Student: The target is a HicB-like antitoxin of toxin-antitoxin system domain-containing protein: MFYTVILEPDEDGVWVAECLELLGCFSQGKTQEEALNNIKDAIKLYLEVKQELNMHSQRKVCQVEVA

The starting antibody Fv, numbered sequentially along each chain, is: VH: QVQLQQPGAEVVKPGASVRLSCKASGYTDTDDIMNWVKQRPGQGLEWIGNIDPEDGDTNHNEKFKSKATLTADTSSSTAYMQLSSLTSDDSAVYYCARSKRNSPYLKYWGQGTTLTVSS VL: DVQMTQSPASLSVSVGETVTITCRASENIIGNLAWYQQKQGKSPQLLVYAADTLKAGVPSRFSGSGSGTQYSLKINSLQSEDFGSYYCQHGLFFRTTFGSGTKLEIK

Backbone model:
Amino acid sequence: MFYTVILEPDEDGVWVAECLELLGCFSQGKTQEEALNNIKDAIKLYLEVKQELNMHSQRKVCQVEVA
Amino acid sequence: QVQLQQPGAEVVKPGASVRLSCKASGYTDTDDIMNWVKQRPGQGLEWIGNIDPEDGDTNHNEKFKSKATLTADTSSSTAYMQLSSLTSDDSAVYYCARSKRNSPYLKYWGQGTTLTVSS
Amino acid sequence: DVQMTQSPASLSVSVGETVTITCRASENIIGNLAWYQQKQGKSPQLLVYAADTLKAGVPSRFSGSGSGTQYSLKINSLQSEDFGSYYCQHGLFFRTTFGSGTKLEIK
């Protein structure tokens, strides 16, 4: 199973990873590799404890195929 | 450098509503999130909720979901929290604090508004 | 939801001593933990985030550590300006919880 992750450094040089398909699922690391490893753990935990939040259930992440 | 400006004090009657404000000044990122935190005298910090000013999305601590209504006005860089049906338990200092959308950490804090609910 | 157990509730210590404050989460929080300092009559200020990253400008005598469910803030060689209250905080999946706080007082 694959998930889309955005990486961005903060002002202190800490890498922040955000999973686009899972609202509020993010992690940090001192390196890009560490942040990517941590987001895997965050995604696993998210899927185990996932509950719909009223406000965030209005957001949809969609994938479309372009022919 | 971001500064968050809050009124110093508010005095209100039990049963009333109040709207507390938090104005951001200085340069801010468009992906910043405004958070609200309660602190009763001599007590610890309680997170109330947050709002993304860009799209109006909110998240609440369930304890405060019916008590607090969060709004924002991006044109004035001001966030608001309305507290309803006030009781003495609502007497506290209320802070606003900023975080990034992808981070829970509250890096910038207002000075706090002291709310007194008094007969 | 995640419960945060912070200890001790208070400490009486002298300038120059080393202090350790702990925060235990009821479930794995994957290093999503911050520490805040609040001086009397002031708003809280971020000291450490992402478990062990010092915010810019924070003195190096402060350090954070931990993983999983257990985290610590250490203050080496305590200074007079370090007295006040300390709070841990986690945030994950739109859930945010503060610890109950630790009051650090002059002995």
């Amino acid at each position: 199973m694959f998930y889309t992750v955005i990486l961005e450094p903060d002002e202190d040089g800490v890498w922040v990873a955000e999973c686009l398909e899972l609202l509020g699922c993010f992690s940090q690391g001192k390196t890009q590799e560490e942040a990517l490893n941590n987001i895997k753990d965050a995604i696993k935990l998210y899927l185990e404890v996932k509950q719909e939040l009223n406000m965030h259930s209005q957001r949809k992440v969609c994938q479309v195929e372009v022919a | 450098q971001v500064q968050l400006q809050q009124p110093g004090a508010e005095v209100v009657k039990p049963g009333a509503s109040v709207r507390l404000s938090c104005k951001a000044s200085g340069y801010t990122d468009t992906d910043d999130i405004m958070n609200w935190v309660k602190q009763r005298p001599g007590q610890g910090l309680e997170w109330i909720g947050n709002i993304d000013p860009e799209d109006g999305d909110t998240n609440h601590n369930e304890k405060f979901k019916s008590k607090a209504t969060l709004t924002a006005d991006t044109s004035s860089s001001t966030a608001y929290m309305q507290l309803s049906s006030l009781t003495s338990d609502d007497s506290a200092v209320y802070y606003c604090a900023r975080s990034k959308r992808n981070s829970p950490y509250l890096k910038y804090w207002g000075q706090g508004t002291t709310l007194t609910v008094s007969s | 939801d995640v419960q945060m157990t912070q200890s001790p509730a208070s400490l009486s210590v002298s300038v120059g001593e080393t202090v350790t404050i702990t925060c235990r989460a009821s479930e794995n929080i994957i290093g999503n933990l911050a520490w805040y300092q609040q001086k009397q009559g002031k708003s809280p200020q971020l000291l450490v985030y992402a478990a062990d990253t010092l915010k810019a400008g924070v003195p190096s005598r402060f350090s954070g550590s931990g993983s999983g469910t257990q985290y610590s803030l250490k203050i080496n060689s305590l200074q007079s300006e370090d007295f006040g209250s300390y709070y841990c905080q986690h945030g994950l999946f739109f859930r945010t919880t503060f610890g109950s706080g630790t009051k650090l007082e002059i002995k």

Tutor: Every structure and outcome here comes from computational prediction, with nothing measured.

Student: What does heavy K100R do in the first round?

Tutor: Predicted binding is about the same, so it is not kept. This CDR-H3 lysine has no stable partner, while arginine forms a salt bridge with target E8. However, heavy D31 also ends up near that glutamate, and their repulsion may offset the gain.

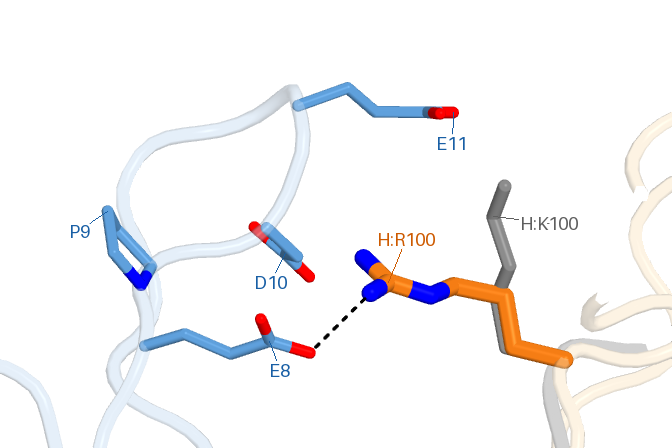
Heavy K100R beside target E8, D10 and E11, with the old side chain gray, the new one orange and target residues blue. These views use one predicted model apiece and draw its polar contacts as dashes; a bond that most other predictions lack is treated as absent in the text.

Student: What about light I30L with light Y49D?

Tutor: The pair is predicted to weaken binding and is dropped. Light I30, in CDR-L1, rests on target helix residues D41, A42 and L45, while light Y49, in the framework, hydrogen-bonds to target D10 and D12. The variant cannot be placed reliably, but aspartate beside two acids would plausibly be repelled.

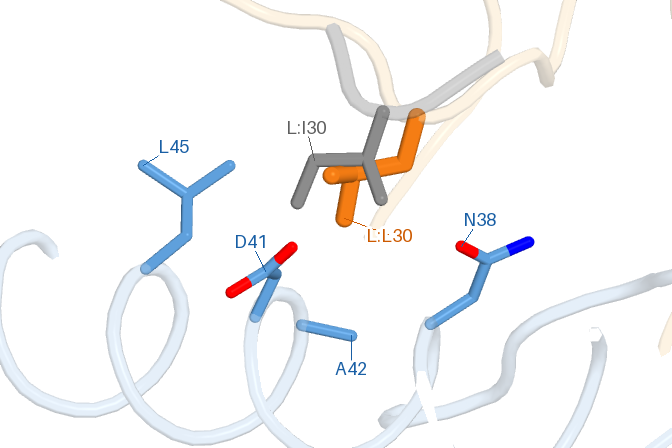
Light I30L beside target N38, D41, A42 and L45.

Student: And light I30F with light G91R?

Tutor: These are also predicted to weaken binding, so neither stays. Light G91, in CDR-L3, only grazes target F26. Both replacements add bulk and might crowd the interface, but the resulting structure is too uncertain to tell.

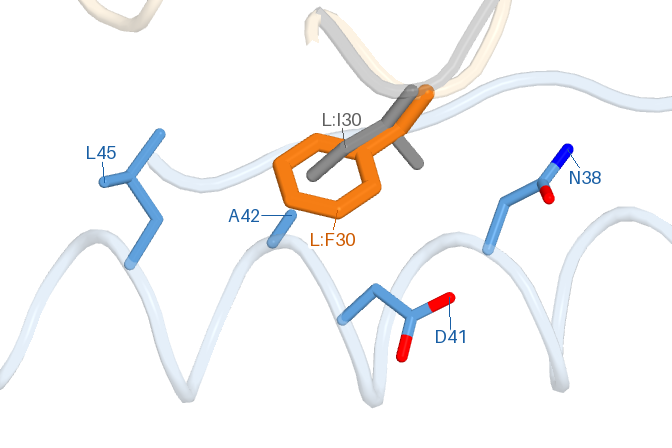
Light I30F beside target N38, D41, A42 and L45.

Student: How do heavy N102D and light F93L fare?

Tutor: Modelled binding weakens, and the starting design stands. Heavy N102 lies against target V16 and E18. Light F93 shares a backbone hydrogen bond with target G24 and nestles among target C25, L45, Y46 and V49. Aspartate may repel the glutamate, or leucine may underfill that hydrophobic patch, though no dependable pose shows either.

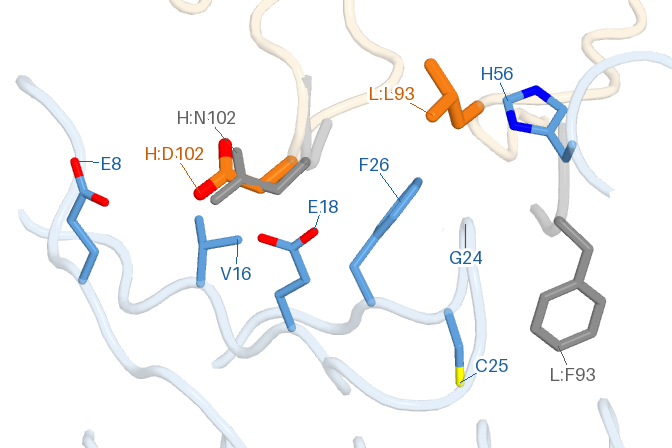
Light F93L and heavy N102D, laid onto the earlier design's pose, near target V16, E18, G24 and C25.

Student: What happens with light Y49N and light A50Y?

Tutor: Expected binding hardly moves, and the pair is left behind. Light N49 retains just the hydrogen bond to target D12. Light Y50, in CDR-L2, touches target Q28 as alanine does, but also takes over the contacts with target D10 and V14. One tyrosine seems to stand in for the other.

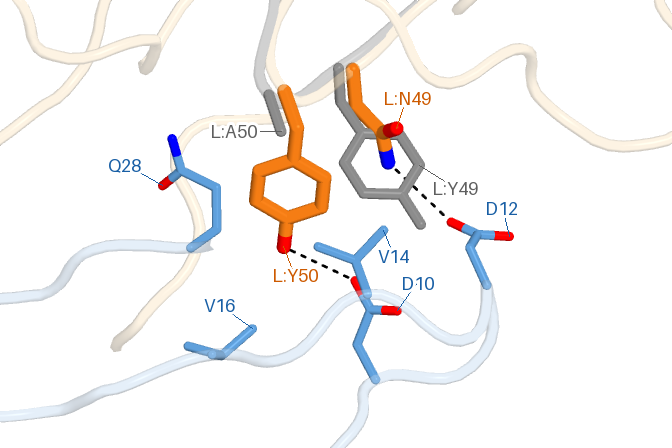
Light Y49N and light A50Y beside target D10, D12, V14 and Q28.

Student: And light A56S?

Tutor: It makes no appreciable difference to predicted binding and is not adopted. Either side chain only skims target D12, so the added hydroxyl apparently finds little to do.

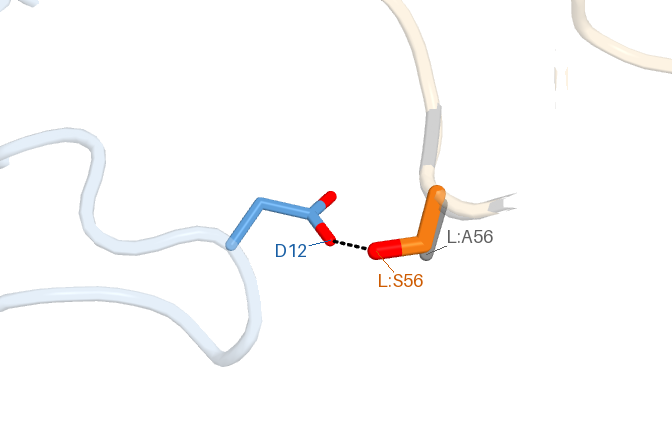
Light A56S near target D12.

Student: What comes of heavy D55L with light L92I?

Tutor: Together they are predicted to strengthen binding, giving the best design so far. In CDR-H2, heavy D55 has no lasting contact, whereas the leucine's backbone hydrogen-bonds to target Q58. Light L92 only brushes target F26 and L45, but isoleucine settles against that phenylalanine. Light F93 also gains packing with target G24 and M55. This round cannot divide the credit.

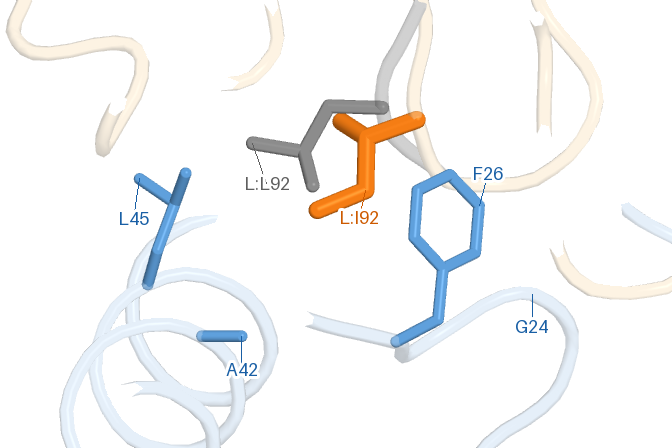
Light L92I beside target G24, F26, A42 and L45.

Student: What about heavy L55A with light N32G?

Tutor: Binding is predicted to weaken relative to the best design so far, so both are discarded. The new arrangement is unresolved. Alanine could still offer a backbone bond to target Q58, but glycine lacks the amide with which light N32 bonds to target Q28, one possible cost.

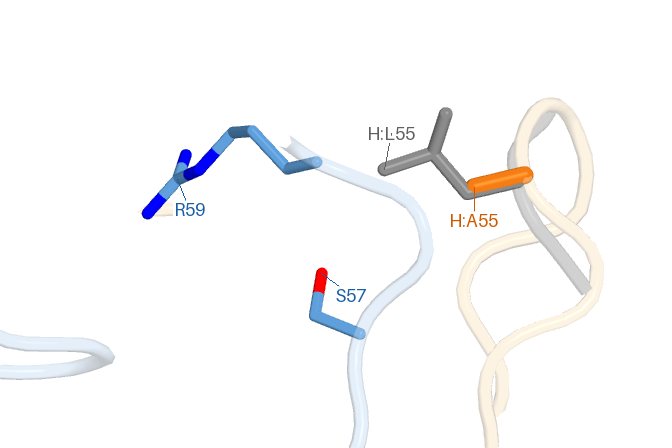
Heavy L55A, laid onto the earlier design's pose, near target S57 and R59.

Student: And heavy N102I with light F93W?

Tutor: This pair is predicted to weaken binding greatly and is rejected. No trustworthy pose emerges. Tryptophan may be too large for the hydrophobic patch around light F93, and isoleucine would put a nonpolar group beside target E18. Either could be responsible.

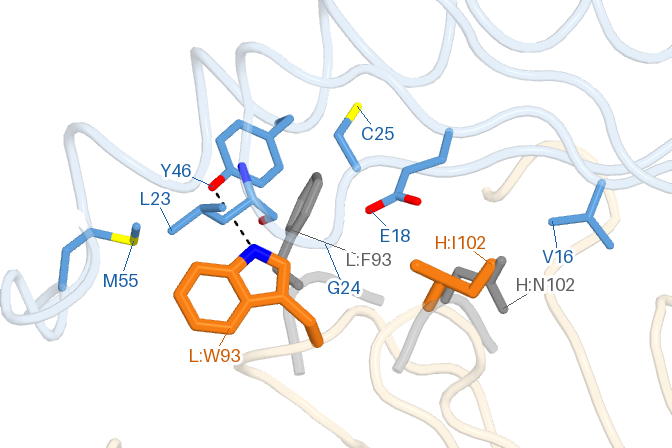
Light F93W and heavy N102I near target V16, E18, C25, Y46 and M55.

Student: What does heavy S103Q do?

Tutor: It is predicted to strengthen binding and is carried forward. This CDR-H3 serine scarcely reaches target F26, while glutamine hydrogen-bonds to target D10 and lies against target V16. Its greater length probably brings a polar group within bonding range. Heavy K100 also gains a salt bridge to target E11, although light F93 loses some packing.

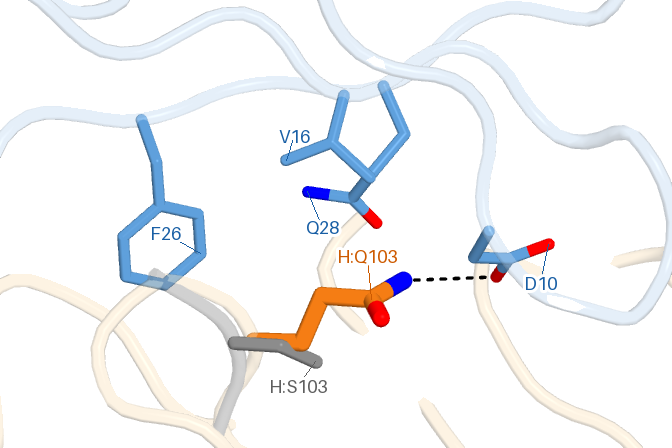
Heavy S103Q beside target D10, V16, F26 and Q28.

Student: How about light F94K?

Tutor: Predicted binding weakens sharply, so phenylalanine stays. Its ring covers target L23, G24 and M55, whereas lysine makes only glancing contact with the first two. A charge probably suits this nonpolar surface poorly.

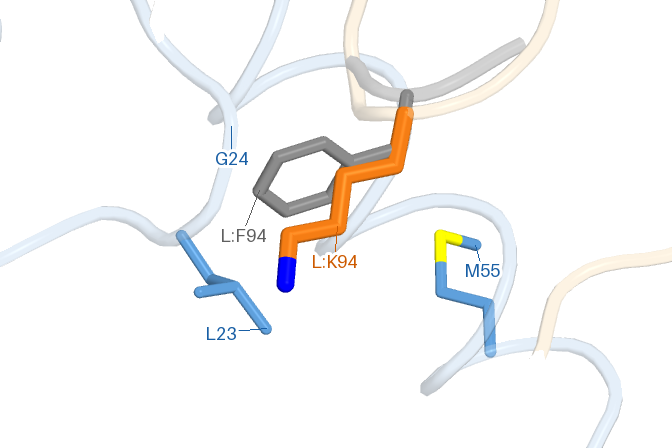
Light F94K beside target L23, G24 and M55.

Student: And heavy P104D with light F94L?

Tutor: These are predicted to strengthen binding, and both join the best design so far. Light L94 still packs against target L23 and M55, suggesting that hydrophobicity matters more there than a ring. Heavy D104 touches target F26, as proline does. Heavy N102 gains a hydrogen bond to target E18, and light N32 and light I92 close onto target F26, while heavy Y105 loses target Q28 and heavy K100 loses its salt bridge. Neither substitution can be credited alone.

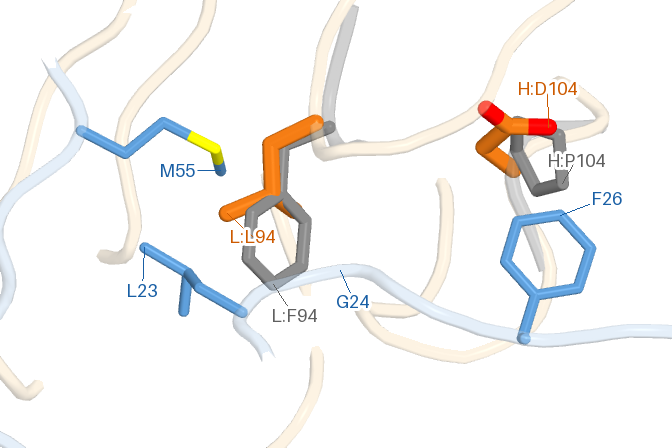
Light F94L and heavy P104D beside target L23, G24, F26 and M55.

Student: What does the reversal light I92L do?

Tutor: Computed binding holds roughly level, so isoleucine remains. Both isomers now sit against target F26. This hints that heavy D55L matters more in their earlier pairing, although the surroundings have since changed.

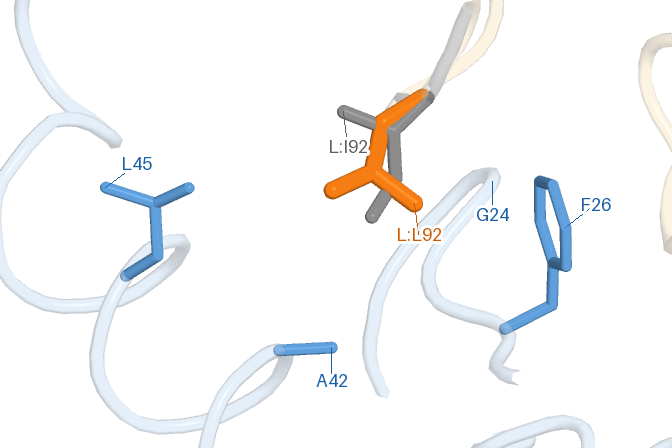
Light I92L beside target G24, F26, A42 and L45.

Student: What about heavy L55R with light Y49H?

Tutor: The combination is predicted to weaken binding and is set aside. Heavy L55 bonds to target Q58 and leans on target R59; arginine loses both and merely brushes target L23. Light H49 keeps target D12 and V14 but lacks tyrosine's hydrogen bond to target D10.

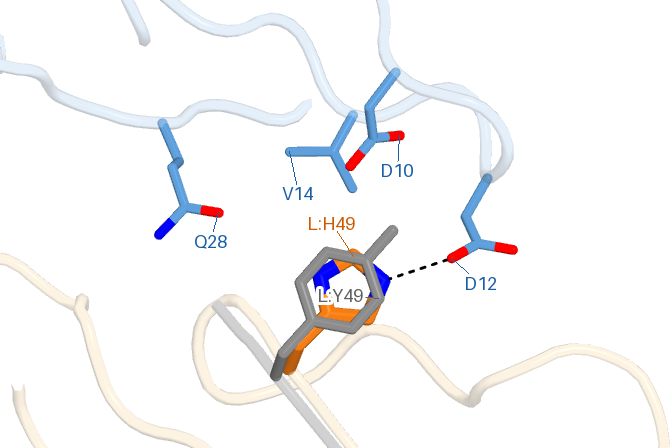
Light Y49H beside target D10, D12, V14 and Q28.

Student: And heavy L55R alone?

Tutor: That is enough to weaken predicted binding, so leucine stays. Arginine finds no stable partner, and in both rounds heavy D57 loses its hydrogen bonds to target S57 and Q58. Repulsion from target R59 may unsettle the loop. The previous loss therefore need not involve the histidine.

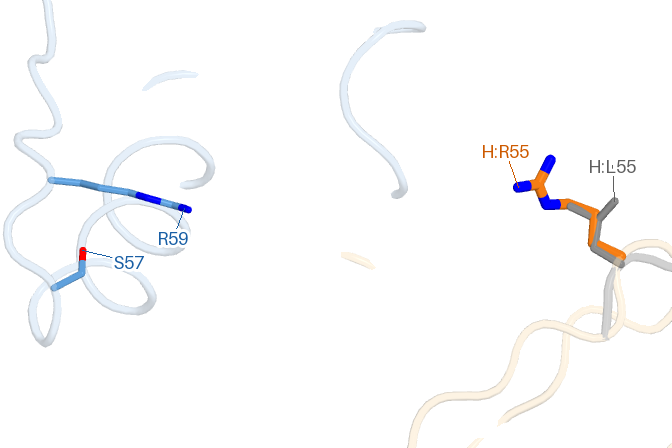
Heavy L55R near target S57 and R59.

Student: Which design is best overall?

Tutor: The one carrying heavy D55L, S103Q and P104D with light L92I and F94L. It is predicted to bind far more strongly than the start, with moderate confidence in its modelled interface: VH: QVQLQQPGAEVVKPGASVRLSCKASGYTDTDDIMNWVKQRPGQGLEWIGNIDPELGDTNHNEKFKSKATLTADTSSSTAYMQLSSLTSDDSAVYYCARSKRNQDYLKYWGQGTTLTVSS VL: DVQMTQSPASLSVSVGETVTITCRASENIIGNLAWYQQKQGKSPQLLVYAADTLKAGVPSRFSGSGSGTQYSLKINSLQSEDFGSYYCQHGIFLRTTFGSGTKLEIK

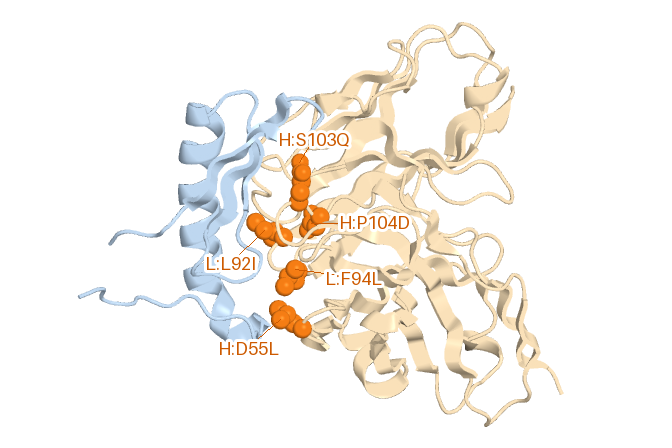
The whole final complex, with the target pale blue, the binder pale orange and side chains that differ from the start as orange spheres.

Student: What does this target want from a binder?

Tutor: The predictions favor a hydrophobic CDR-L3: phenylalanine at light 93 against target C25, L45, Y46 and V49, leucine or phenylalanine at light 94 over target L23 and M55, and isoleucine or leucine at light 92 beside target F26.

Around that patch, they favor hydrogen-bonding side chains. Heavy Q103, the one gain isolated by a single substitution, reaches target D10 and Q28. Heavy N102 meets target E18, light N32 meets target Q28, and light Y49 spans target D10 and D12. Heavy K107 and light K55 complement that acidic stretch, and light D52 pairs with target K30. Heavy L55 and heavy D57 hold target S57 through R59.

The clearest things to avoid are lysine at light 94 and arginine at heavy 55. Paired substitutions also argue, less firmly, against resizing light F93, replacing light I30, light N32 or heavy N102, enlarging light G91, and putting an acid at light 49.